Shaping a nanobody against a CdiI immunity protein

The target is a CdiI immunity protein domain-containing protein from Pseudomonadota. The site lies across two helical stretches and the loop that ends the chain shown.

Target sequence: MRNDPAYLASLGELATLKNAIGAWFHQDAYLDFASDEDVWDDMFAGHDSEARQLLMAQIAALLQRSDDAIVGLWNSQAHSHTFASGAEARHFFGSMLEYFYGRGHVA

Starting nanobody: DVQLQESGGGLVQAGGSLRLSCAASGSFRNFVVVGWWRQAPGKEREFVARIFVTGSIKLADSVKGRFTISIDSAENTLALQMNRLKPEDTAVYYCFAFYAKDYWGQGTQVTVSS

Computed backbone of the complex, before any changes:
């Protein structure tokens, strides 16, 4: 199960992020949600305080990697859509991180 | 646990410049956000400037056009260049970083005399 410790361990590096992408960006995600921000709101609400902080830290870690590595993580987990370029994928993860930070912090 | 250490504070005349630095025990590139806050006597700590891991920068309105924030990757330091300083910039300046939790430096005093 998505929150099973054994399953999360099987995902290896960046497991919290991988699990969240797979769980929320499934093939029907945008039938259930009207926008990226609607998905992100539900994703944020679906994680407790500790998991939210870990999720943000793992997005930050991903953003330090190459465009190919970022697209590779997306392709391994997401089923909702593909990105036209690695730069587009990087922009998506960056926007998501800034959105989450704004939900949890004042400045 | 991450440790942050500020330096570069001091006394400066109004209109002058000062450069603050912050060193960390870990790479600044690993943080979600790094930045500077300040606290004047009798006031609450207030936001000054920050950099997201994306490179996105935000400055408080009161310092826009005067302060610049940057990361020196080679020395792994966070810098705050403060130009055209005013007496109201007098405060203790704190380095901060966020990665899973908030980390704060001990602060460095900046005093701007008129």
């Amino acid at each position: 199960m998505r929150n099973d410790p054994a399953y999360l361990a099987s995902l290896g590096e960046l497991a919290t992020l991988k699990n969240a992408i797979g769980a929320w960006f499934h093939q029907d995600a945008y039938l259930d949600f009207a926008s990226d921000e609607d998905v992100w709101d539900d994703m944020f609400a679906g994680h407790d305080s500790e998991a939210r902080q870990l999720l943000m830290a793992q997005i930050a870690a991903l953003l330090q990697r190459s465009d190919d590595a970022i697209v590779g993580l997306w392709n391994s987990q997401a089923h909702s859509h593909t990105f036209a370029s690695g730069a587009e994928a990087r922009h998506f993860f960056g926007s998501m991180l800034e959105y989450f930070y704004g939900r949890g912090h004042v400045a | 646990d991450v440790q942050l250490q500020e330096s570069g504070g001091g006394l400066v005349q109004a209109g002058g410049s000062l450069r603050l630095s912050c060193a960390a025990s870990g790479s600044f590139r690993n943080f979600v956000v790094v930045g500077w806050w300040r606290q004047a006597p009798g006031k609450e700590r207030e936001f000054v400037a920050r950099i997201f891991v994306t490179g996105s920068i935000k400055l408080a309105d009161s310092v826009k056009g005067r302060f610049t924030i940057s990361i020196d990757s080679a020395e792994n330091t966070l810098a705050l260049q403060m130009n055209r300083l005013k007496p109201e910039d007098t405060a203790v300046y704190y380095c901060f970083a966020f990665y899973a939790k908030d980390y704060w430096g001990q602060g460095t005093q900046v005093t701007v005399s008129s």

Residues are numbered sequentially along each chain, without an antibody numbering scheme. Every structure and binding outcome here comes from computation, and none has been measured.

One helical stretch of the target presents Q53, L54, M56, A57, A60, L63 and Q64, the other presents G94, L97, E98 and Y101, and the loop adds H105, V106 and A107. Each round alters the current lead, initially the starting nanobody, and is judged against it. Substitutions are always in the binder.

Round 1. In CDR3, the binder's D102 only grazes the target's H105. What does D102L do?

Prediction: Binding is weaker, and no reliable pose emerges. Aspartate may suit this edge of the interface better than a hydrocarbon does, though so slight a contact explains little.

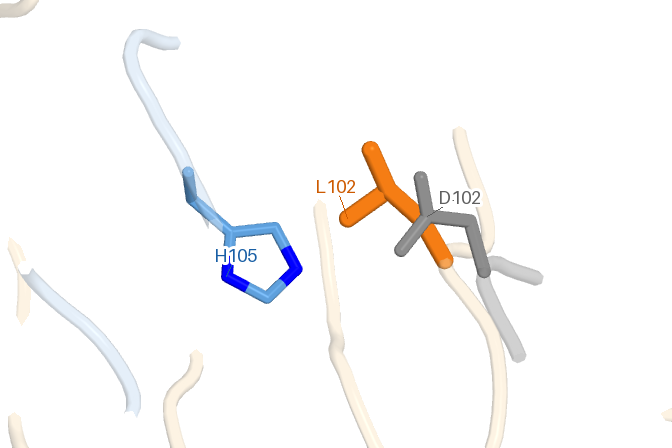
D102L beside the target's H105, with the old side chain gray, the new one orange and target residues blue. Each close-up shows one of several predicted models, with close polar atoms joined by dashes; some don't hold up in repeat predictions, and the text doesn't count them.

Round 2. V53 in CDR2 rests against the target's A60. What happens with V53G?

Prediction: Binding becomes much weaker, and the complex cannot be modelled with confidence. Glycine probably both removes a hydrophobic contact and loosens the loop.

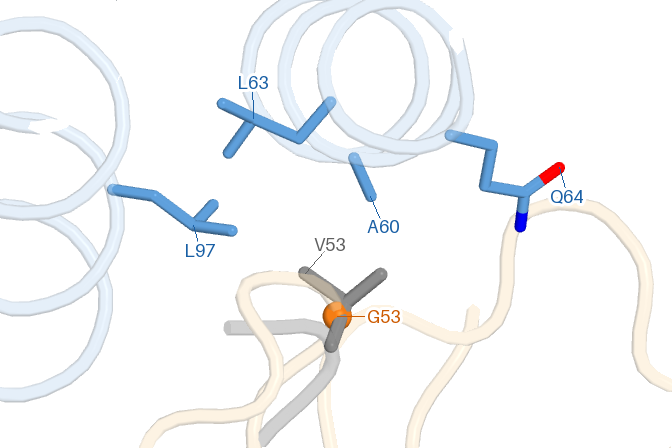
V53G with the target's A60, L63, Q64 and L97.

Round 3. F52, also in CDR2, lies against the target's E98 and Y101. How does the larger ring of F52W fare?

Prediction: The variant binds far more weakly and has no dependable pose. Tryptophan may be too bulky for the space beside those residues.

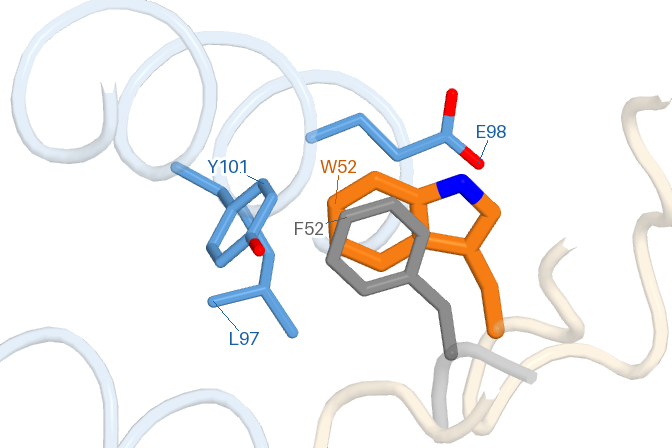
F52W with the target's L97, E98 and Y101.

Round 4. T54 in CDR2 sits on the target's G94 and hydrogen-bonds to its E98, while K101 in CDR3 just brushes the target's Q53. What follows from T54M with K101N?

Prediction: Much weaker binding follows, with the placement uncertain. Methionine has no hydroxyl to offer E98, a plausible cost, but K101N could contribute too.

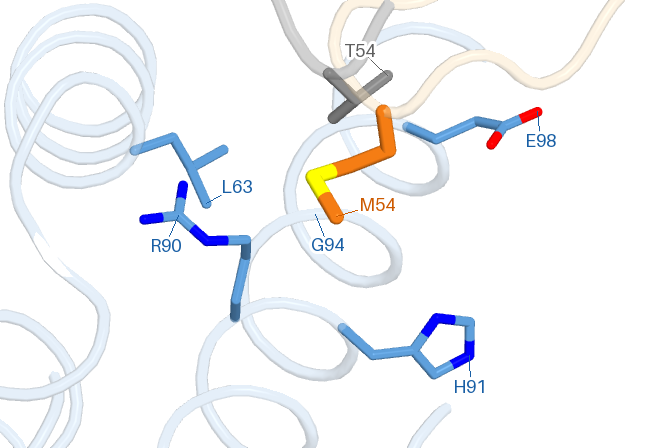
T54M near the target's G94 and E98.

Round 5. Now T54Q puts a polar residue in place of that threonine by G94 and E98, and A100H replaces a CDR3 alanine that scarcely reaches the target's Q53 and A57. How does the pair do?

Prediction: Binding is weaker, again without a trustworthy pose. Glutamine, like methionine, may be too long where a helix glycine allows close approach, although neither is tested alone.

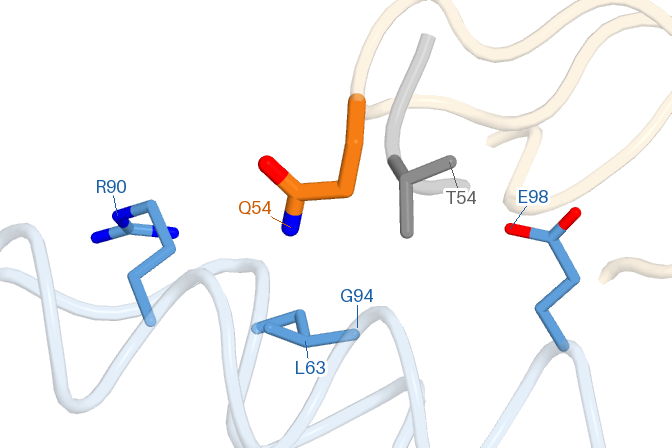
T54Q near the target's G94 and E98.

Round 6. F98 in CDR3 nestles among the target's Q53, M56, Y101 and H105, and D102 skims H105. What comes of F98T with D102Q?

Prediction: This pair gives weaker binding and no clear binding mode. Threonine may be too short to span the space the ring fills, but D102Q could also be responsible.

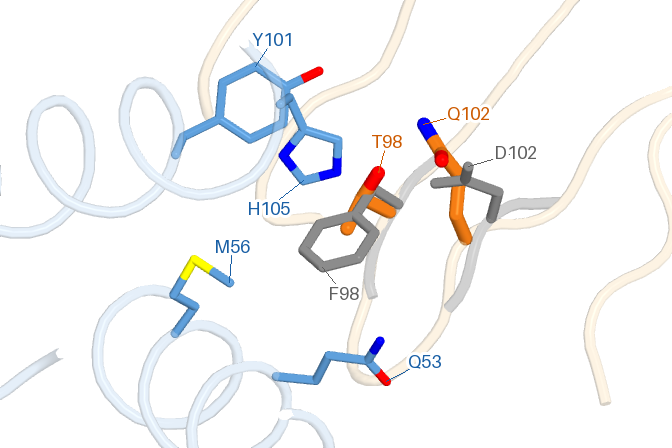
F98T and D102Q with the target's Q53, M56, Y101 and H105.

Round 7. V33 in CDR1 leans on the target's Y101, as does F98, which also meets Q53, M56 and H105. What about V33A with F98Y?

Prediction: Binding is much stronger, and this becomes the current lead. A33 still touches Y101, and Y98 lies against M56, Y101 and H105, although the binder's V53 leaves A60. A smaller residue at 33 may let Y101 settle closer, while tyrosine keeps the ring and adds a polar tip. Their separate effects are unknown.

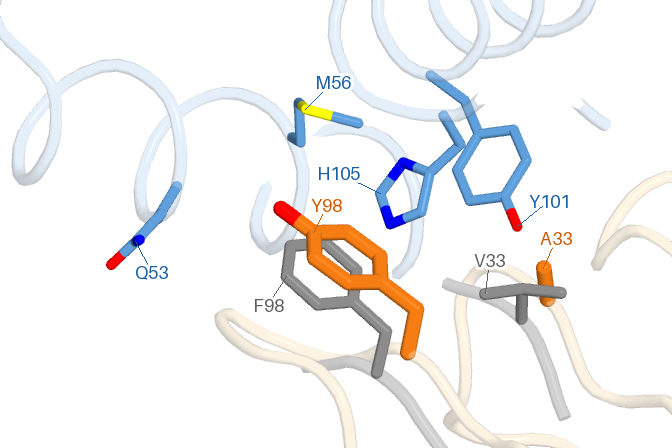
F98Y and V33A with the target's Q53, M56, Y101 and H105.

Round 8. R50 in CDR2 hydrogen-bonds to the backbone of the target's A107, Y98 contacts M56, Y101 and H105, and the backbone of A100 bonds to Q53. What do R50Q, Y98D and A100P do together?

Prediction: They make binding much weaker. D98 hydrogen-bonds to the target's Y101 and H105, but Q50 only skims Y101 and P100 holds no lasting contact. Framework residues W37 and F47 lose V106 and A107, so release of the target's terminal loop may outweigh the new bonds.

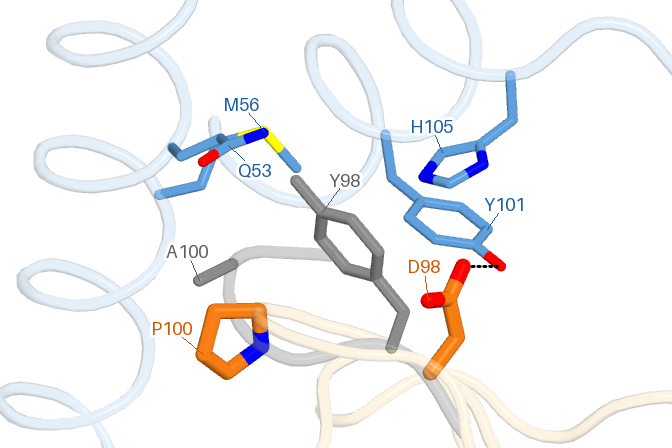
Y98D and A100P with the target's Q53, M56, Y101 and H105.

Round 9. N30 in CDR1 has no stable contact, F52 lies on the target's E98 and Y101, and A100 has its backbone bond to Q53. Where do N30G, F52L and A100L take us?

Prediction: Binding comes out stronger, and all three enter the current lead. G30 brushes A60 and Q64, L52 keeps the contacts of phenylalanine, and L100 covers Q53, L54 and A57. The binder's V32 gains M56 and Y101, and V53 regains A60. Added hydrophobic burial is a likely reason, though no one substitution can be credited.

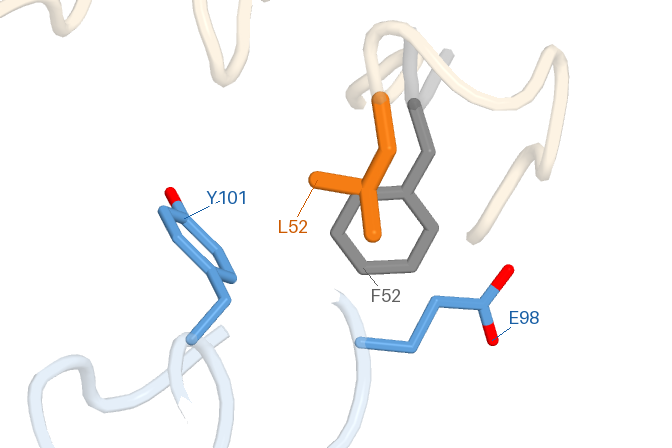
F52L with the target's E98 and Y101.

Round 10. L52 touches the target's E98 and Y101, V53 touches A60, and Y99 in CDR3 touches A57. What is the effect of L52Y, V53M and Y99F?

Prediction: Binding is far weaker, and the pose is unresolved. Enlarging two neighbouring CDR2 residues may crowd the helices, but the cause is not isolated.

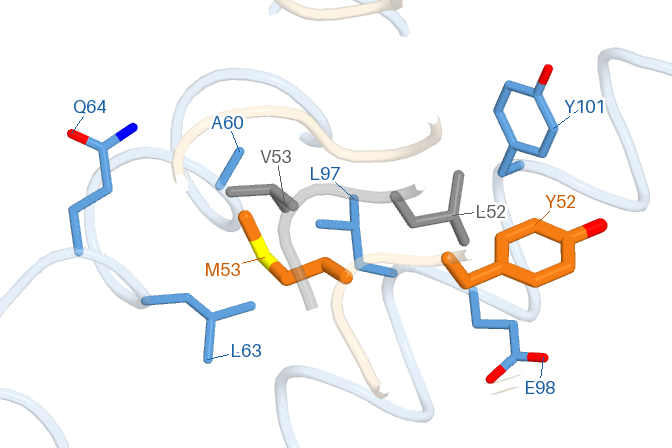
V53M and L52Y near the target's A60, L97, E98 and Y101.

Round 11. R50 reaches the backbone of the target's A107. What if R50Y is made alone?

Prediction: Binding weakens. Y50 lies against Y101 and V106, the binder's F47 shifts from A107 to V106, and V32 loses M56 and Y101. The ring's new contacts apparently cannot replace a long, positively charged hydrogen-bond donor at the target's chain end.

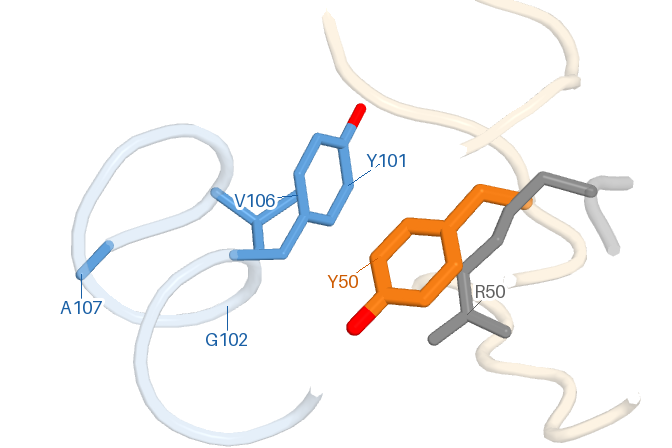
R50Y with the target's Y101, G102, V106 and A107.

Round 12. V32 in CDR1 sits against the target's M56, L97 and Y101. What does the extra carbon of V32I do?

Prediction: Binding is about the same, and the lead keeps valine. I32 gains A57 and A60 but leaves Y101. The binder's R50 forms a salt bridge with E98, while V53 loses A60 and T54 its hydrogen bond, so gains and losses seem to cancel.

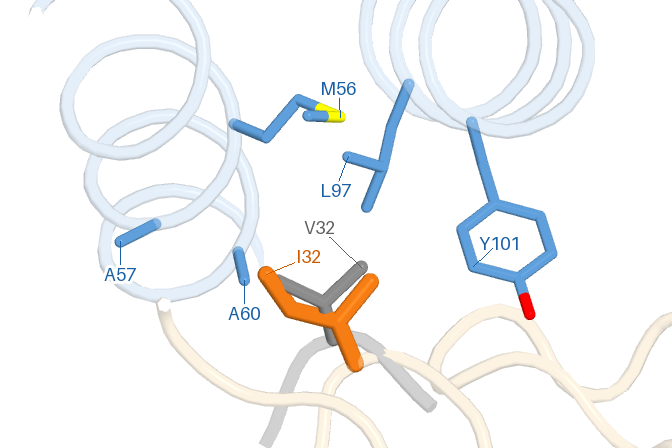
V32I with the target's M56, A57, A60, L97 and Y101.

Round 13. In CDR1, R29 lightly touches the target's Q64, and G30 skims A60 and Q64, while Y98 contacts M56, Y101 and H105. How do R29Y, G30L and Y98D fare?

Prediction: The result is weaker binding. The backbone of Y29 bonds to Q64, but L30 finds no steady partner and D98 hardly reaches Q53 and Y101. A short, charged residue may fill position 98 poorly, though it does not act alone here.

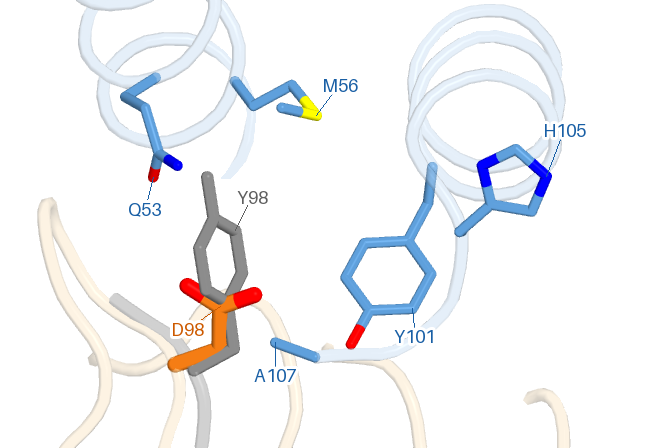
Y98D near the target's Q53, M56, Y101 and H105.

Round 14. Y98 has those same partners, L100 covers the target's Q53, L54 and A57, and D102 grazes H105. What happens with Y98R, L100I and D102E?

Prediction: Binding is much weaker, with no credible pose. Burying arginine's charge could be costly, as could isoleucine's different branching, and the effects cannot be separated.

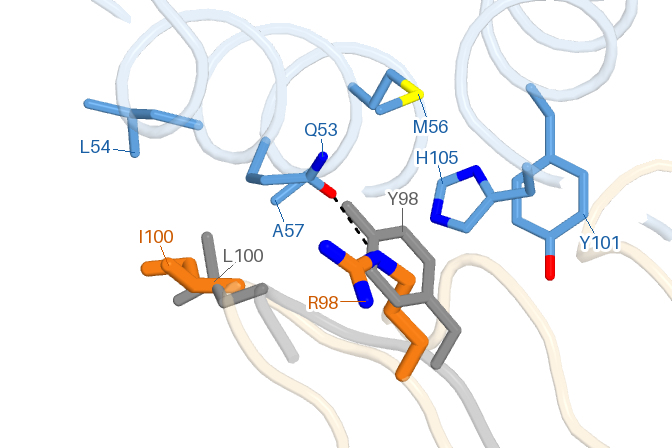
Y98R and L100I near the target's Q53, L54, A57, Y101 and H105.

Round 15. R50 bonds to the target's A107, L100 lies on Q53, L54 and A57, and D102 brushes H105. What do R50P, L100F and D102T bring?

Prediction: They bring weaker binding. P50 scarcely meets Y101, F100 trades A57 for the target's E50, and T102 makes no lasting contact. The binder's K58 gains a salt bridge to E98, which perhaps cannot offset losing the A107 bond.

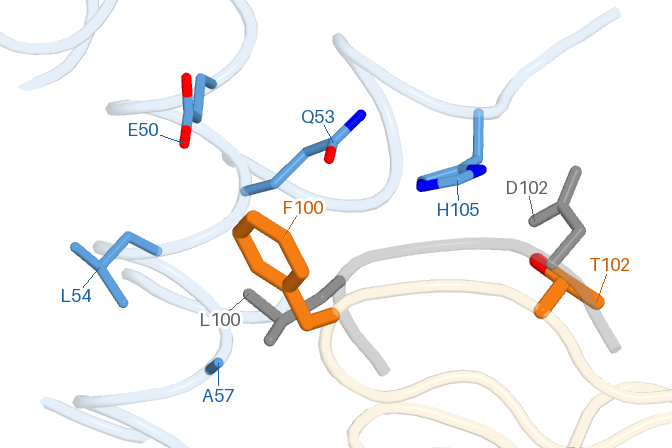
L100F and D102T with the target's E50, Q53, L54, A57 and H105.

Round 16. G30 only skims the target's A60 and Q64. What does G30S change?

Prediction: Binding is essentially unchanged, so glycine stays. S30 has no steady contact, and the backbone of the binder's R29 bonds to Q64 as T54 loses its bond to E98. Position 30 looks peripheral.

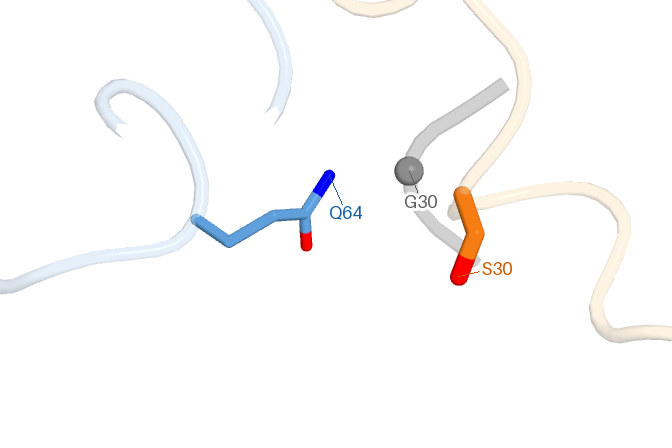
G30S with the target's Q64.

Round 17. Y98 rests on the target's M56, Y101 and H105. How does Y98Q fare alone?

Prediction: Binding holds roughly level, and tyrosine is retained. Q98 lies against Y101 and hydrogen-bonds to it, while the backbone of Y99 gains a bond to Q53. A neutral side chain of sufficient reach can apparently stand in for the ring.

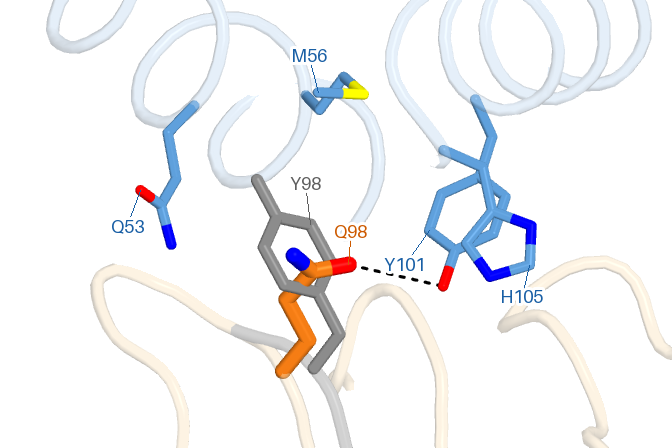
Y98Q with the target's Q53, M56, Y101 and H105.

Round 18. Y99 lies against the target's A57. What does Y99L do?

Prediction: Stronger binding makes this the current lead. L99 still touches A57, and at the target's E98 the binder's T54 gains close contact while S56 loses a hydrogen bond. Leucine may fit more snugly over the small alanine, though the contacts say little about why.

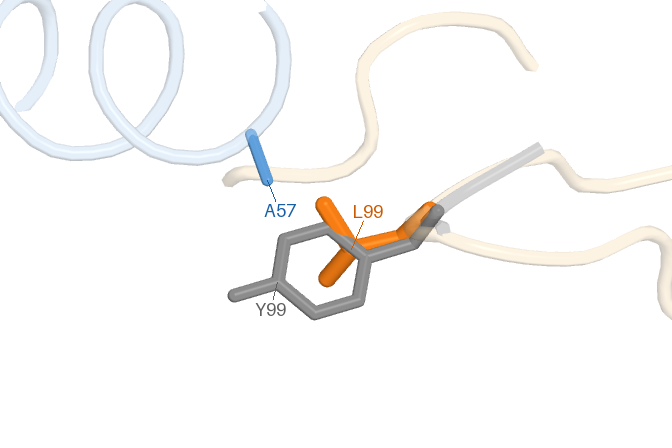
Y99L with the target's A57.

Round 19. L52 contacts the target's E98 and Y101, and S56 in CDR2 just reaches E98. What follows from L52G with S56D?

Prediction: Binding is far weaker, and the variant cannot be placed reliably. Glycine probably leaves a gap beside Y101, and aspartate may repel E98.

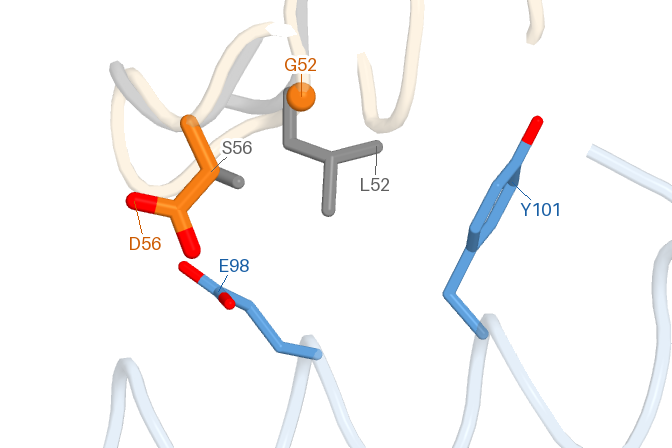
L52G and S56D, overlaid on the earlier design's pose, with the target's E98 and Y101.

The best design overall is the lead from round 18, carrying N30G, V33A, F52L, F98Y, Y99L and A100L. Its interface is modelled with confidence, and its predicted binding is much stronger than the starting nanobody's.

Final nanobody: DVQLQESGGGLVQAGGSLRLSCAASGSFRGFVAVGWWRQAPGKEREFVARILVTGSIKLADSVKGRFTISIDSAENTLALQMNRLKPEDTAVYYCFAYLLKDYWGQGTQVTVSS

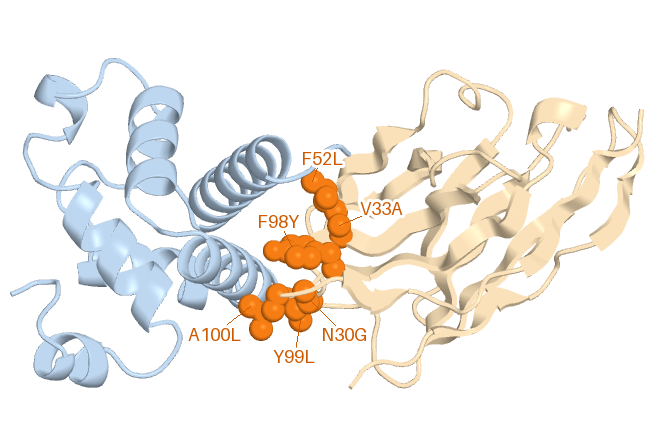
The final complex, with the target pale blue, the binder pale orange and side chains that differ from the start as orange spheres.

So what does this target want? The predictions favor modestly sized hydrophobic side chains over its helices: binder valine or isoleucine at 32 by M56, valine at 53 on A60, and leucines at 99 and 100 over the patch around A57. They favor surrounding the target's Y101 with binder A33, L52 and a neutral residue of good reach at 98, either tyrosine or glutamine. They also favor keeping T54 for its bond to the target's E98, R50 and F47 for their hold on A107, and D102, whose role is unclear.

The predictions argue against tryptophan at 52, glycine at 53, tyrosine at 50 and leucine at 102. With less certainty, since these appear only in combinations, they also disfavor glycine at 52, long side chains at 54, charge at 98 and an acid at 56 facing the target's E98.